Mutating a nanobody against a hemerythrin-like protein

The starting design is a 126-residue nanobody (VHH) with no reliably predicted position on its target, a hemerythrin-like domain-containing protein from Methanomicrobiales. All structures and binding effects described here are computed, and none has been measured.

Target sequence: MAQNVIDILKQEHEMVLSQLSELSSTGTSNREQKYTTMKENLIPHMIGEEQAVYPKLMDSGMKEMALESIEEHNAVKTLLSQLDSASTSEEDVWVAKITVIQENVQHHISEEEEHIFPEMQQKMSSSDLSSLGSSYEEAKKSAMPMAAR

Starting design: QVQLVESGGGLVQPGGSLRLSCAASGFNFELYTIIWMGWFRQAPGQGLEAVAAIIDGGAFIYYADSVKGRFTISRDNSKNTLYLQMNSLRAEDTAVYYCAARLASYSDPPYTKEYWGQGTLVTVSS

Predicted starting complex, target first:
């Protein structure tokens, strides 16, 4: 049975924030692999929202919230690109960069959970939220080129 | 209509280099967002392998472990062309290489479509 999209997103938010918290700690082992694993969760999460969730918000009278969320995703993507160019041997600089990413992701998640999700619950039926959960999972699955072929 | 056309394949000796090109046409950036665009390969008797991809406008660039440090993916937006620079080629890189893209459309279900080129053969042989 398809899970409610809000429950799915909240679970993924908790996972990504936990990964970012570990990455922003000094002395973290296997930082490069952990960063890759975090991106493998975060990037499909953002794409799934942009492809399945935010278009539905635009159709449901929440266009300004959806557009702002897209821009917050773009800011995070820009910071990720800058971090990808940074050397992990410069640990202090790398940790500073990931800490700013963590702060931006936390802010974005807080805006969704405090403002967007309550509005979705008010405007969408339980059936709509379950259908959106299925659409979100499909979009997320197809967001990465290495998905099973 | 969307088309992807590869070129640049051929026969090359081990240790050599090739640059593949993929000319893209038929899509309007204002109506479509590129989710990913990249290169796949299929050796005889093998499944498809994702080789390299530019994901979400460059927020994440993927390389298969077997090609890291040897291959470089890039895109020239003014020419609407994707490239794969393949250096230090090995016999195991012999395959048909496909350009592919997944595009988003916000107007109609399904909100995404995949498009594939015809493929270009790369043979690495002594």
């Amino acid at each position: 049975m398809a899970q409610n999209v809000i429950d799915i997103l909240k679970q993924e938010h908790e996972m990504v924030l936990s990964q970012l918290s570990e990455l922003s700690s000094t002395g973290t082992s296997n930082r490069e692999q952990k960063y890759t694993t975090m991106k493998e969760n975060l990037i499909p999460h953002m794409i799934g929202e942009e492809q399945a969730v935010y278009p539905k918000l635009m159709d449901s009278g929440m266009k300004e919230m959806a557009l702002e969320s897209i821009e917050e995703h773009n800011a995070v993507k820009t910071l990720l690109s800058q971090l990808d160019s940074a050397s992990t041997s410069e640990e202090d600089v790398w940790v500073a960069k990931i800490t700013v990413i963590q702060e931006n992701v936390q802010h974005h998640i807080s805006e969704e959970e405090e403002h967007i999700f309550p509005e979705m619950q008010q405007k969408m039926s339980s059936s709509d939220l379950s259908s959106l959960g299925s659409s979100y999972e499909e979009a997320k699955k197809s967001a990465m080129p290495m998905a099973a072929r | 209509q969307v088309q992807l056309v590869e070129s640049g394949g051929g026969l090359v000796q081990p240790g050599g280099s090739l640059r593949l090109s993929c000319a893209a046409s038929g899509f309007n950036f204002e109506l479509y967002t590129i989710i990913w665009m990249g290169w796949f390969r299929q050796a005889p008797g093998q499944g498809l392998e994702a080789v390299a991809a530019i994901i979400d406008g460059g927020a994440f660039i993927y390389y298969a472990d077997s090609v890291k440090g040897r291959f470089t993916i890039s895109r020239d937006n003014s020419k609407n062309t994707l490239y794969l620079q393949m250096n230090s080629l090995r016999a195991e890189d012999t395959a048909v290489y496909y350009c592919a893209a997944r595009l988003a459309s916000y107007s109609d279900p399904p909100y995404t479509k995949e498009y594939w080129g015809q493929g270009t053969l790369v043979t690495v042989s002594s």

Residues are numbered sequentially along each chain, not by an antibody scheme. Every mutation is in the binder and is made on the current lead, the best design so far.

1. W36F replaces a CDR1 tryptophan with a smaller aromatic residue. Without a settled pose, W36 has no contacts to assign. Is this design expected to keep, gain or lose binding?

Result: It is predicted to lose binding, so the starting design remains the current lead. The pose is still uncertain, leaving no contacts to explain the decline.

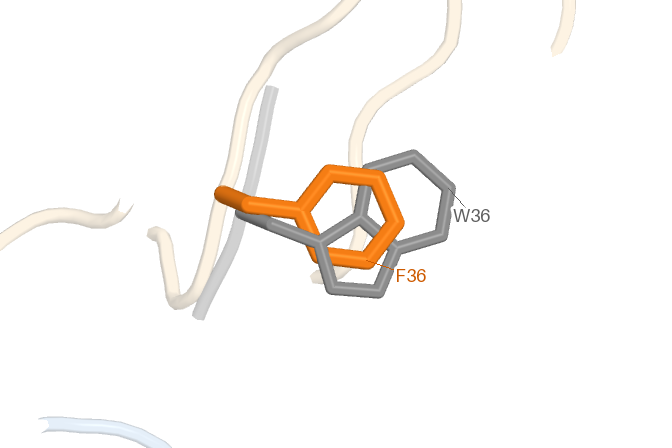
Close-up of W36F, with the old side chain gray and the new one orange; target residues, blue in these close-ups, are too distant to be drawn here. These views use one predicted model apiece and draw its polar contacts as dashes; the discussion ignores those that don't recur across predictions.

2. F29P and I35L in CDR1 come together with A59S in CDR2. None of the old residues has a dependable target partner. Do these mutations do anything to predicted binding?

Result: Yes, they greatly strengthen it in the model, and all three pass into the current lead. The nanobody now has a defined pose, with its L35 against target Q51 and S142 and its S59 against target K77. Binder P29 makes no consistent contact, though proline may restrict the loop's shape. No one mutation can be given the credit.

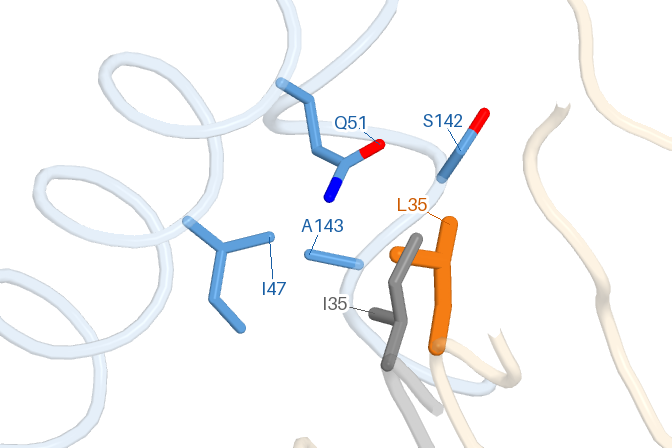
Close-up of I35L with target I47, Q51, S142 and A143.

3. I55L moves the branch point of a CDR2 side chain that rests against target M144 and P145. Would you estimate that it improves, impairs or maintains binding?

Result: It is predicted to impair binding severely, and I55 stays. The nanobody can no longer be placed with confidence. Leucine matches isoleucine in size and is similarly hydrophobic, so exact shape probably matters here.

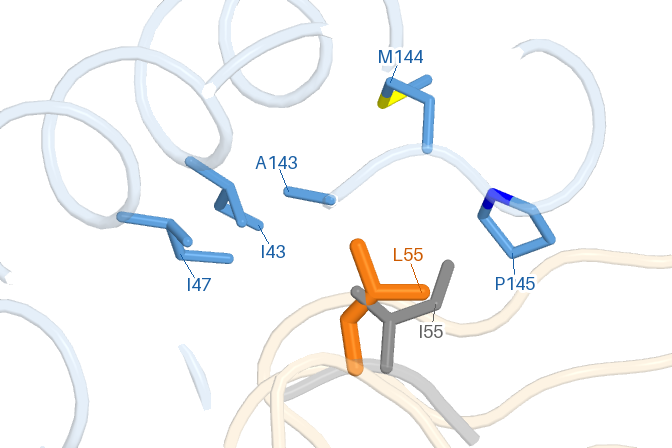
Close-up of I55L with target I43, I47, A143, M144 and P145.

4. S59D puts a negative charge in CDR2, where serine lies against target K77. What is the call: keep, cut or indifferent?

Result: Cut; predicted binding is far worse and the pose becomes uncertain. A nearby lysine does not guarantee a useful salt bridge. Aspartate may have to shed water here without reaching a geometry that repays the cost.

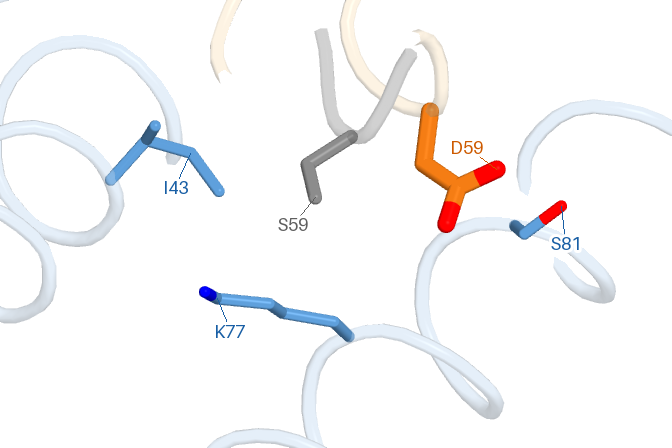
Close-up of S59D with target I43, K77 and S81.

5. Y62A removes an aromatic ring from CDR2, where the tyrosine only grazes target A147. What does it do to predicted affinity?

Result: It raises predicted affinity, and Y62A joins the current lead. Binder A62 and framework A50 both meet target M146, and binder W36 gains target A143. Meanwhile, binder W36 and I55 leave target M144, and binder S59 leaves target K77. Removing a bulky ring that contributed little probably lets the target methionine settle against the nanobody.

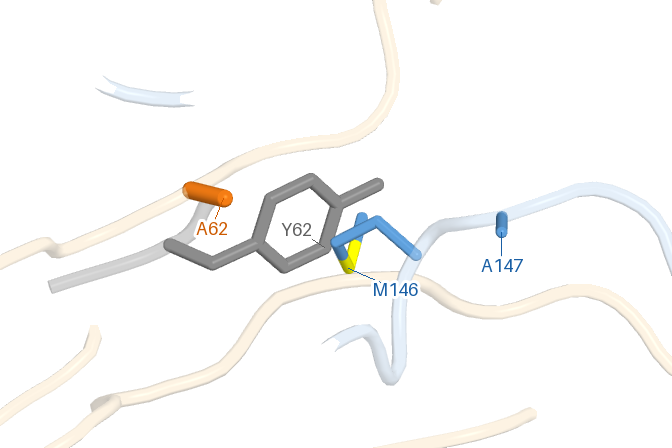
Close-up of Y62A with target M146 and A147.

6. I55M puts a longer, unbranched side chain in place of the CDR2 isoleucine, which now leans on target P145. Would dropping it from the panel mean missing a better binder?

Result: No, drop it; predicted binding declines sharply and no reliable pose remains. Since leucine also fares poorly, the position seems to need isoleucine's branching close to the backbone as well as its hydrophobicity.

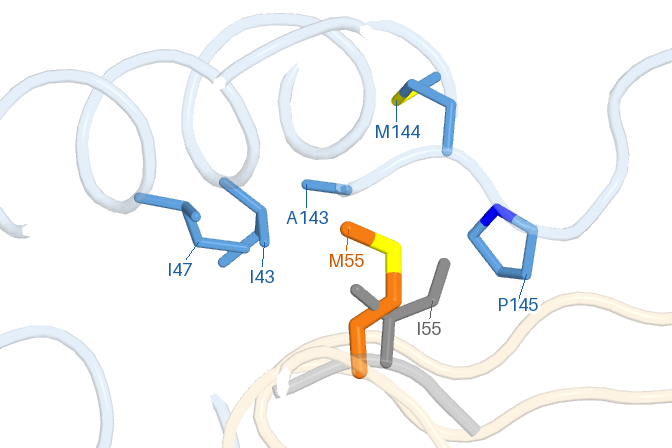
Close-up of I55M with target I43, I47, A143, M144 and P145.

7. A53F adds a phenyl ring to a CDR2 alanine that also touches target P145. Should we expect this design to keep, gain or lose binding?

Result: It is expected to lose a great deal, so A53 stays. The model finds no convincing placement. The likely cause is crowding, with a ring forced into a space suited to a methyl group.

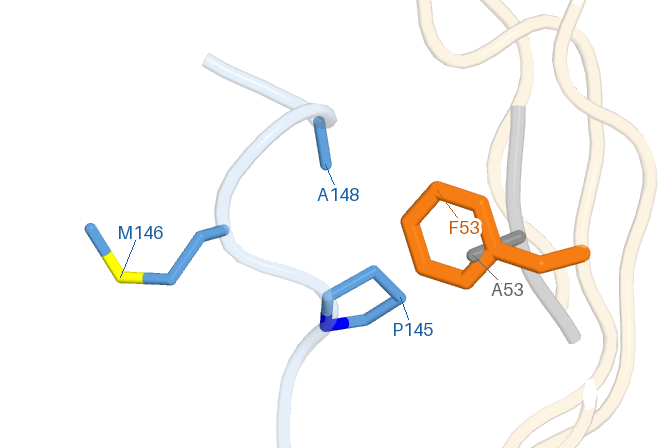
Close-up of A53F with target P145, M146 and A148.

8. A104G removes the methyl group of a CDR3 alanine that just brushes target Q51. Does it do anything to binding at all?

Result: Yes, it greatly weakens predicted binding, and the current lead is unchanged. The glycine has no lasting target contact, and binder L35 loses target S142. These small changes hardly explain so large a drop. Glycine may make CDR3 too flexible to hold its shape.

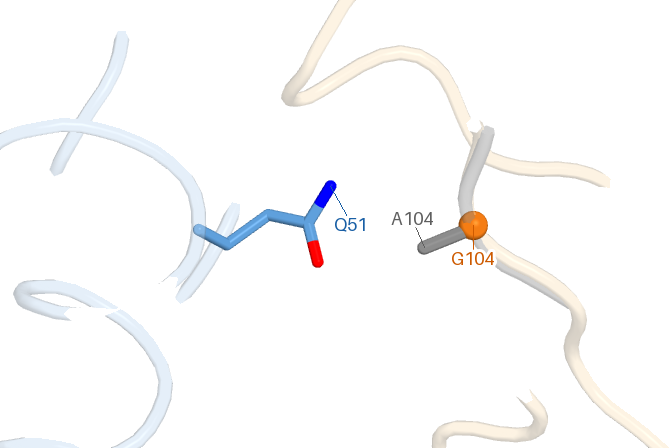
Close-up of A104G with target Q51.

9. F60G in CDR2 is combined with R102N and E114D in CDR3. Binder F60 lies across target T36, K39, E40 and I43. Binder R102 touches and hydrogen-bonds to target S142, and binder E114 forms a salt bridge with target R149. Is this set likely to improve, impair or maintain binding?

Result: It heavily impairs modelled binding and is discarded. No trustworthy pose remains. Losing the ring, losing the arginine and shortening the acidic side chain could each contribute, but this design cannot separate them.

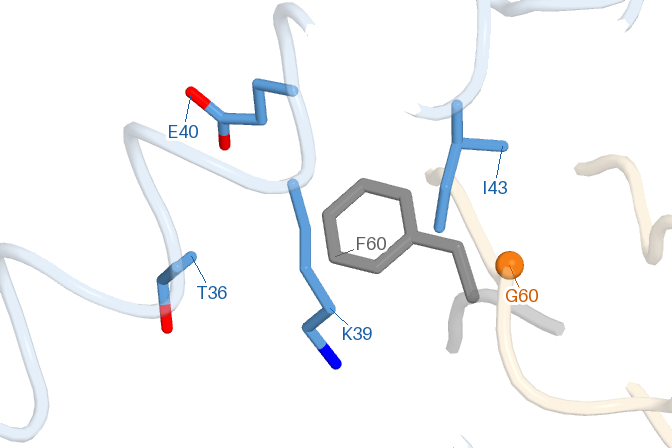
Close-up of F60G with target T36, K39, E40 and I43.

10. A104F places a large aromatic residue in CDR3, where alanine makes only glancing contact with target Q51. Keep, cut or indifferent?

Result: Cut; computed binding worsens greatly. The phenylalanine reaches target Y54, P55, M58 and I70, but the pose shifts. Binder L35 trades target Q51 and S142 for E50, binder I55 gains target I43, and binder R102 gains target Q51. Binder W36 loses its hydrogen bond to the backbone of target S142. The new packing apparently fails to repay the disruption. With glycine also unfavorable, alanine may be what steadies the loop without displacing it.

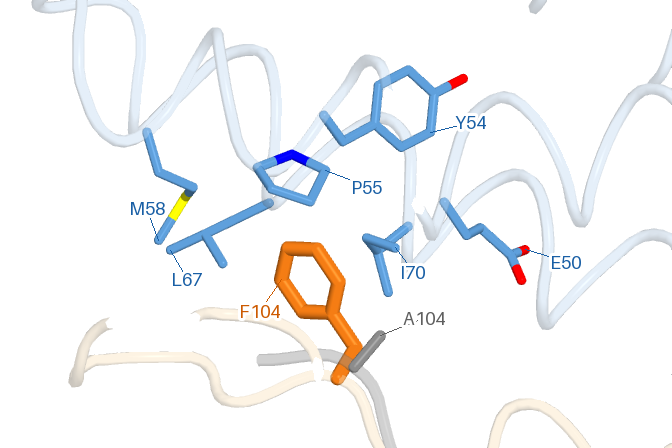
Close-up of A104F with target E50, Y54, P55, M58, L67 and I70.

11. F60N substitutes a small polar amide for the CDR2 ring that covers target T36, K39, E40 and I43. What happens to affinity for the target?

Result: Predicted affinity falls steeply, the pose becomes doubtful, and F60 stays. The ring probably shields the target isoleucine and the carbon-rich parts of its helical neighbors, a job for which asparagine is too small and polar.

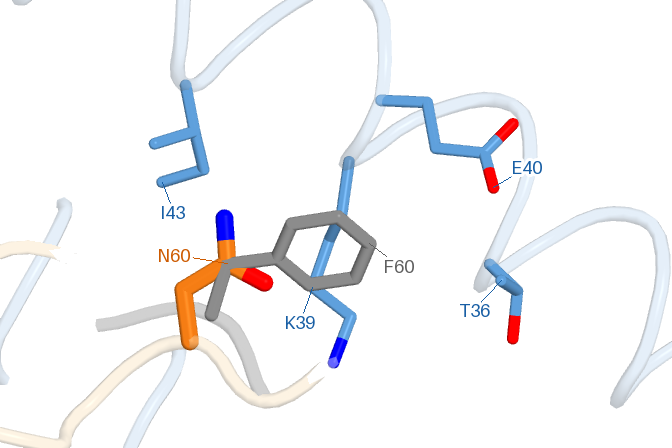
Close-up of F60N with target T36, K39, E40 and I43.

12. A53V modestly enlarges the CDR2 alanine that sits against target P145. Would leaving it out mean overlooking a better binder?

Result: No, leave it out; predicted binding is far poorer, with no dependable pose. Both valine and phenylalanine are rejected here, which suggests a fit too close for even a little extra bulk.

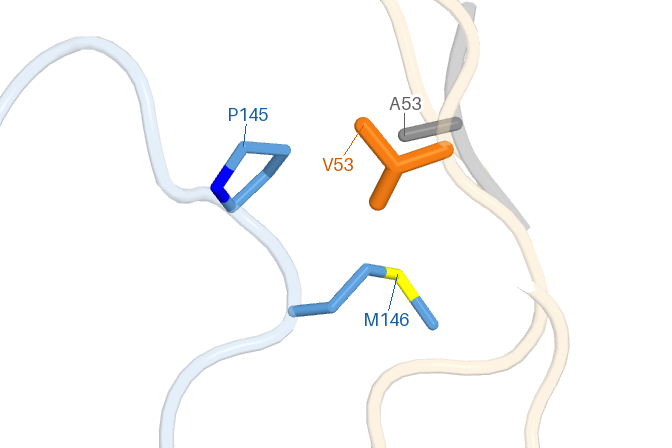
Close-up of A53V with target P145 and M146.

13. W36R puts a flexible, positively charged side chain in CDR1. The tryptophan it replaces hydrogen-bonds to the backbone of target S142 and rests on target A143 and P145. Is binding expected to be kept, gained or lost?

Result: A large loss is predicted, and W36 stays. The nanobody's placement is no longer clear. Arginine can donate hydrogen bonds, but probably cannot replace a broad, rigid ring system that holds its donor in position. Phenylalanine, unfavorable in the starting design, offers a ring but no donor.

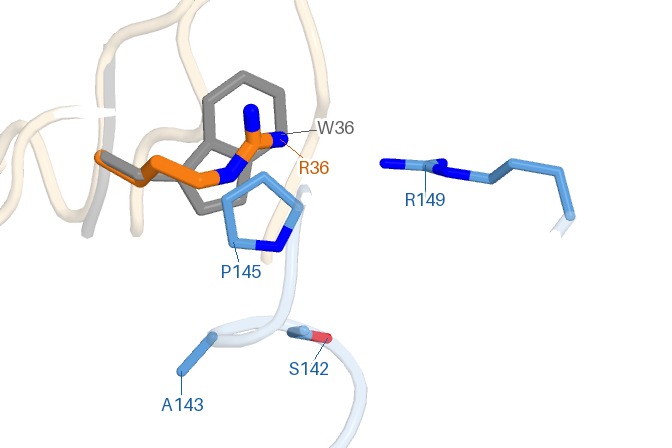
Close-up of W36R with target S142, A143, P145 and R149.

14. R102N now comes alone, shortening and neutralizing the CDR3 residue that lies against target S142 and hydrogen-bonds to it. Does this change binding?

Result: Yes, modelled binding is much weaker, so R102 stays. The asparagine hydrogen-bonds to the backbone of target S142, but neither it nor binder L35 keeps the packing against that serine. Binder F40 gains target P145 and binder P110 gains target S135, without rescuing the design. Arginine's reach or charge may matter more than simply having a hydrogen bond.

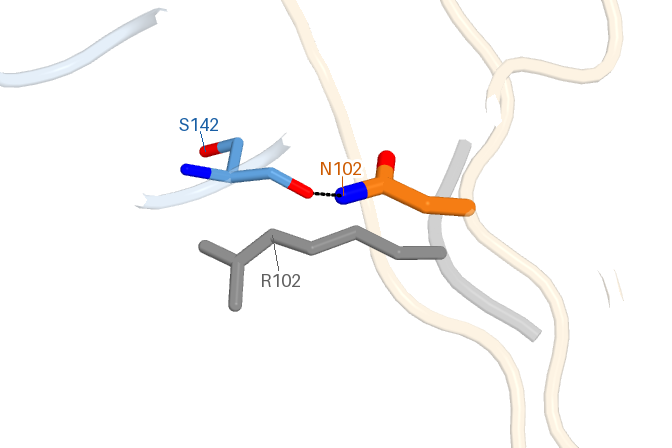
Close-up of R102N with target S142.

15. P110L exchanges a CDR3 proline, only lightly touching target Q51, for a longer hydrophobic residue. What is your estimate: does it improve, impair or maintain binding?

Result: It is predicted to improve binding, and P110L joins the current lead. The leucine nestles against target A52 and S135, while binder P109 gains target Q51 and binder S59 gains target I43. Target S142 loses its contact with binder L35 and its hydrogen bond with binder T112. Leucine probably fills space that proline cannot reach, and freeing the backbone may also help the loop adjust.

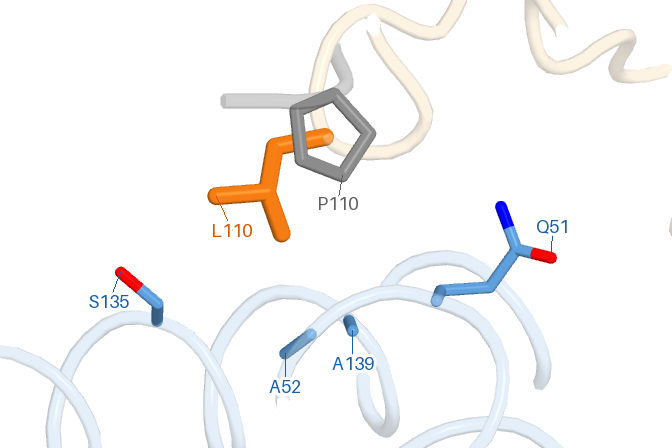
Close-up of P110L with target Q51, A52, S135 and A139.

16. D56L makes a charged CDR2 position hydrophobic. The aspartate touches target I47 and forms a salt bridge with target K77, but also sits near the like charge of target E50. Is the call keep, cut or indifferent?

Result: Cut; expected binding is far worse, and the pose is unresolved. The salt bridge seems to be worth more than any relief from repulsion or added hydrophobic contact, although leucine's bulk may also interfere.

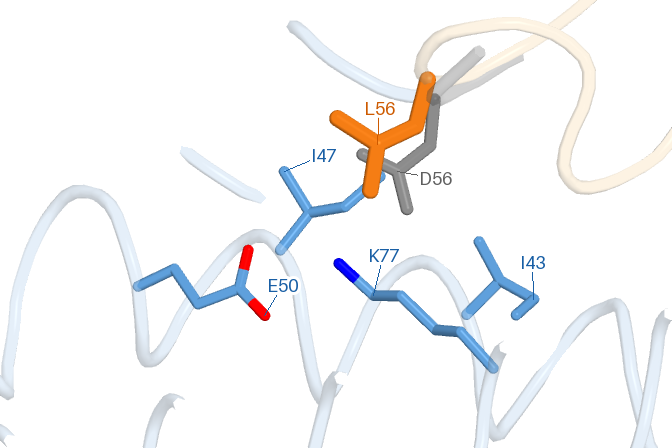
Close-up of D56L with target I43, I47, E50 and K77.

The best design overall is design 15, which carries F29P, I35L, A59S, Y62A and P110L. It is predicted to bind far better than the starting design, and its interface is modelled with confidence.

Final design: QVQLVESGGGLVQPGGSLRLSCAASGFNPELYTILWMGWFRQAPGQGLEAVAAIIDGGSFIAYADSVKGRFTISRDNSKNTLYLQMNSLRAEDTAVYYCAARLASYSDPLYTKEYWGQGTLVTVSS

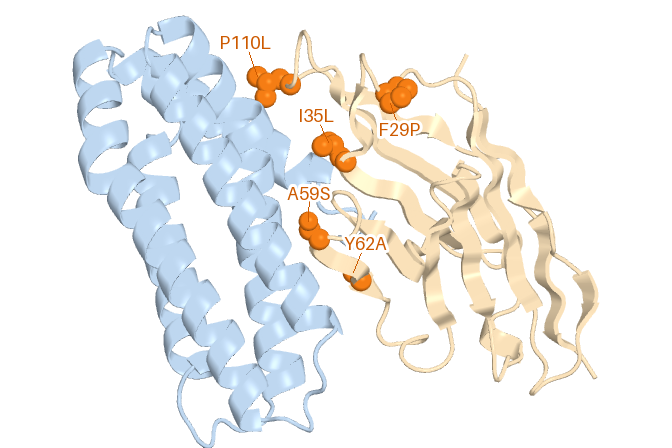
The whole final complex, with the target pale blue, the binder pale orange and the side chains that differ from the start shown as orange spheres.

The predictions favor a binder that fits closely around the target's C-terminal stretch, from S142 to R149. On the binder, this calls for tryptophan at 36 for packing and a hydrogen bond to the target backbone, alanine at 53 and isoleucine at 55 against target P145, and a small residue at 62 that joins A50 in accommodating target M146. Arginine at 102 is preferred to asparagine beside target S142. Binder F40 and E114 meet target R149, though neither is tested alone.

On the other contacted helices, the predictions favor an aromatic ring at binder position 60 over target I43 and its neighbors, aspartate at 56 paired with target K77, and leucine at 110 against target A52 and S135. Binder L35 and P109 add packing against target Q51.

They argue against extra bulk at binder position 53, leucine or methionine at 55, aspartate at 59, glycine or a large ring at 104, and removing the rings at 36 and 60 or the charge at 56. For this target, a side chain that fits the existing pose appears more valuable than one that simply adds contacts.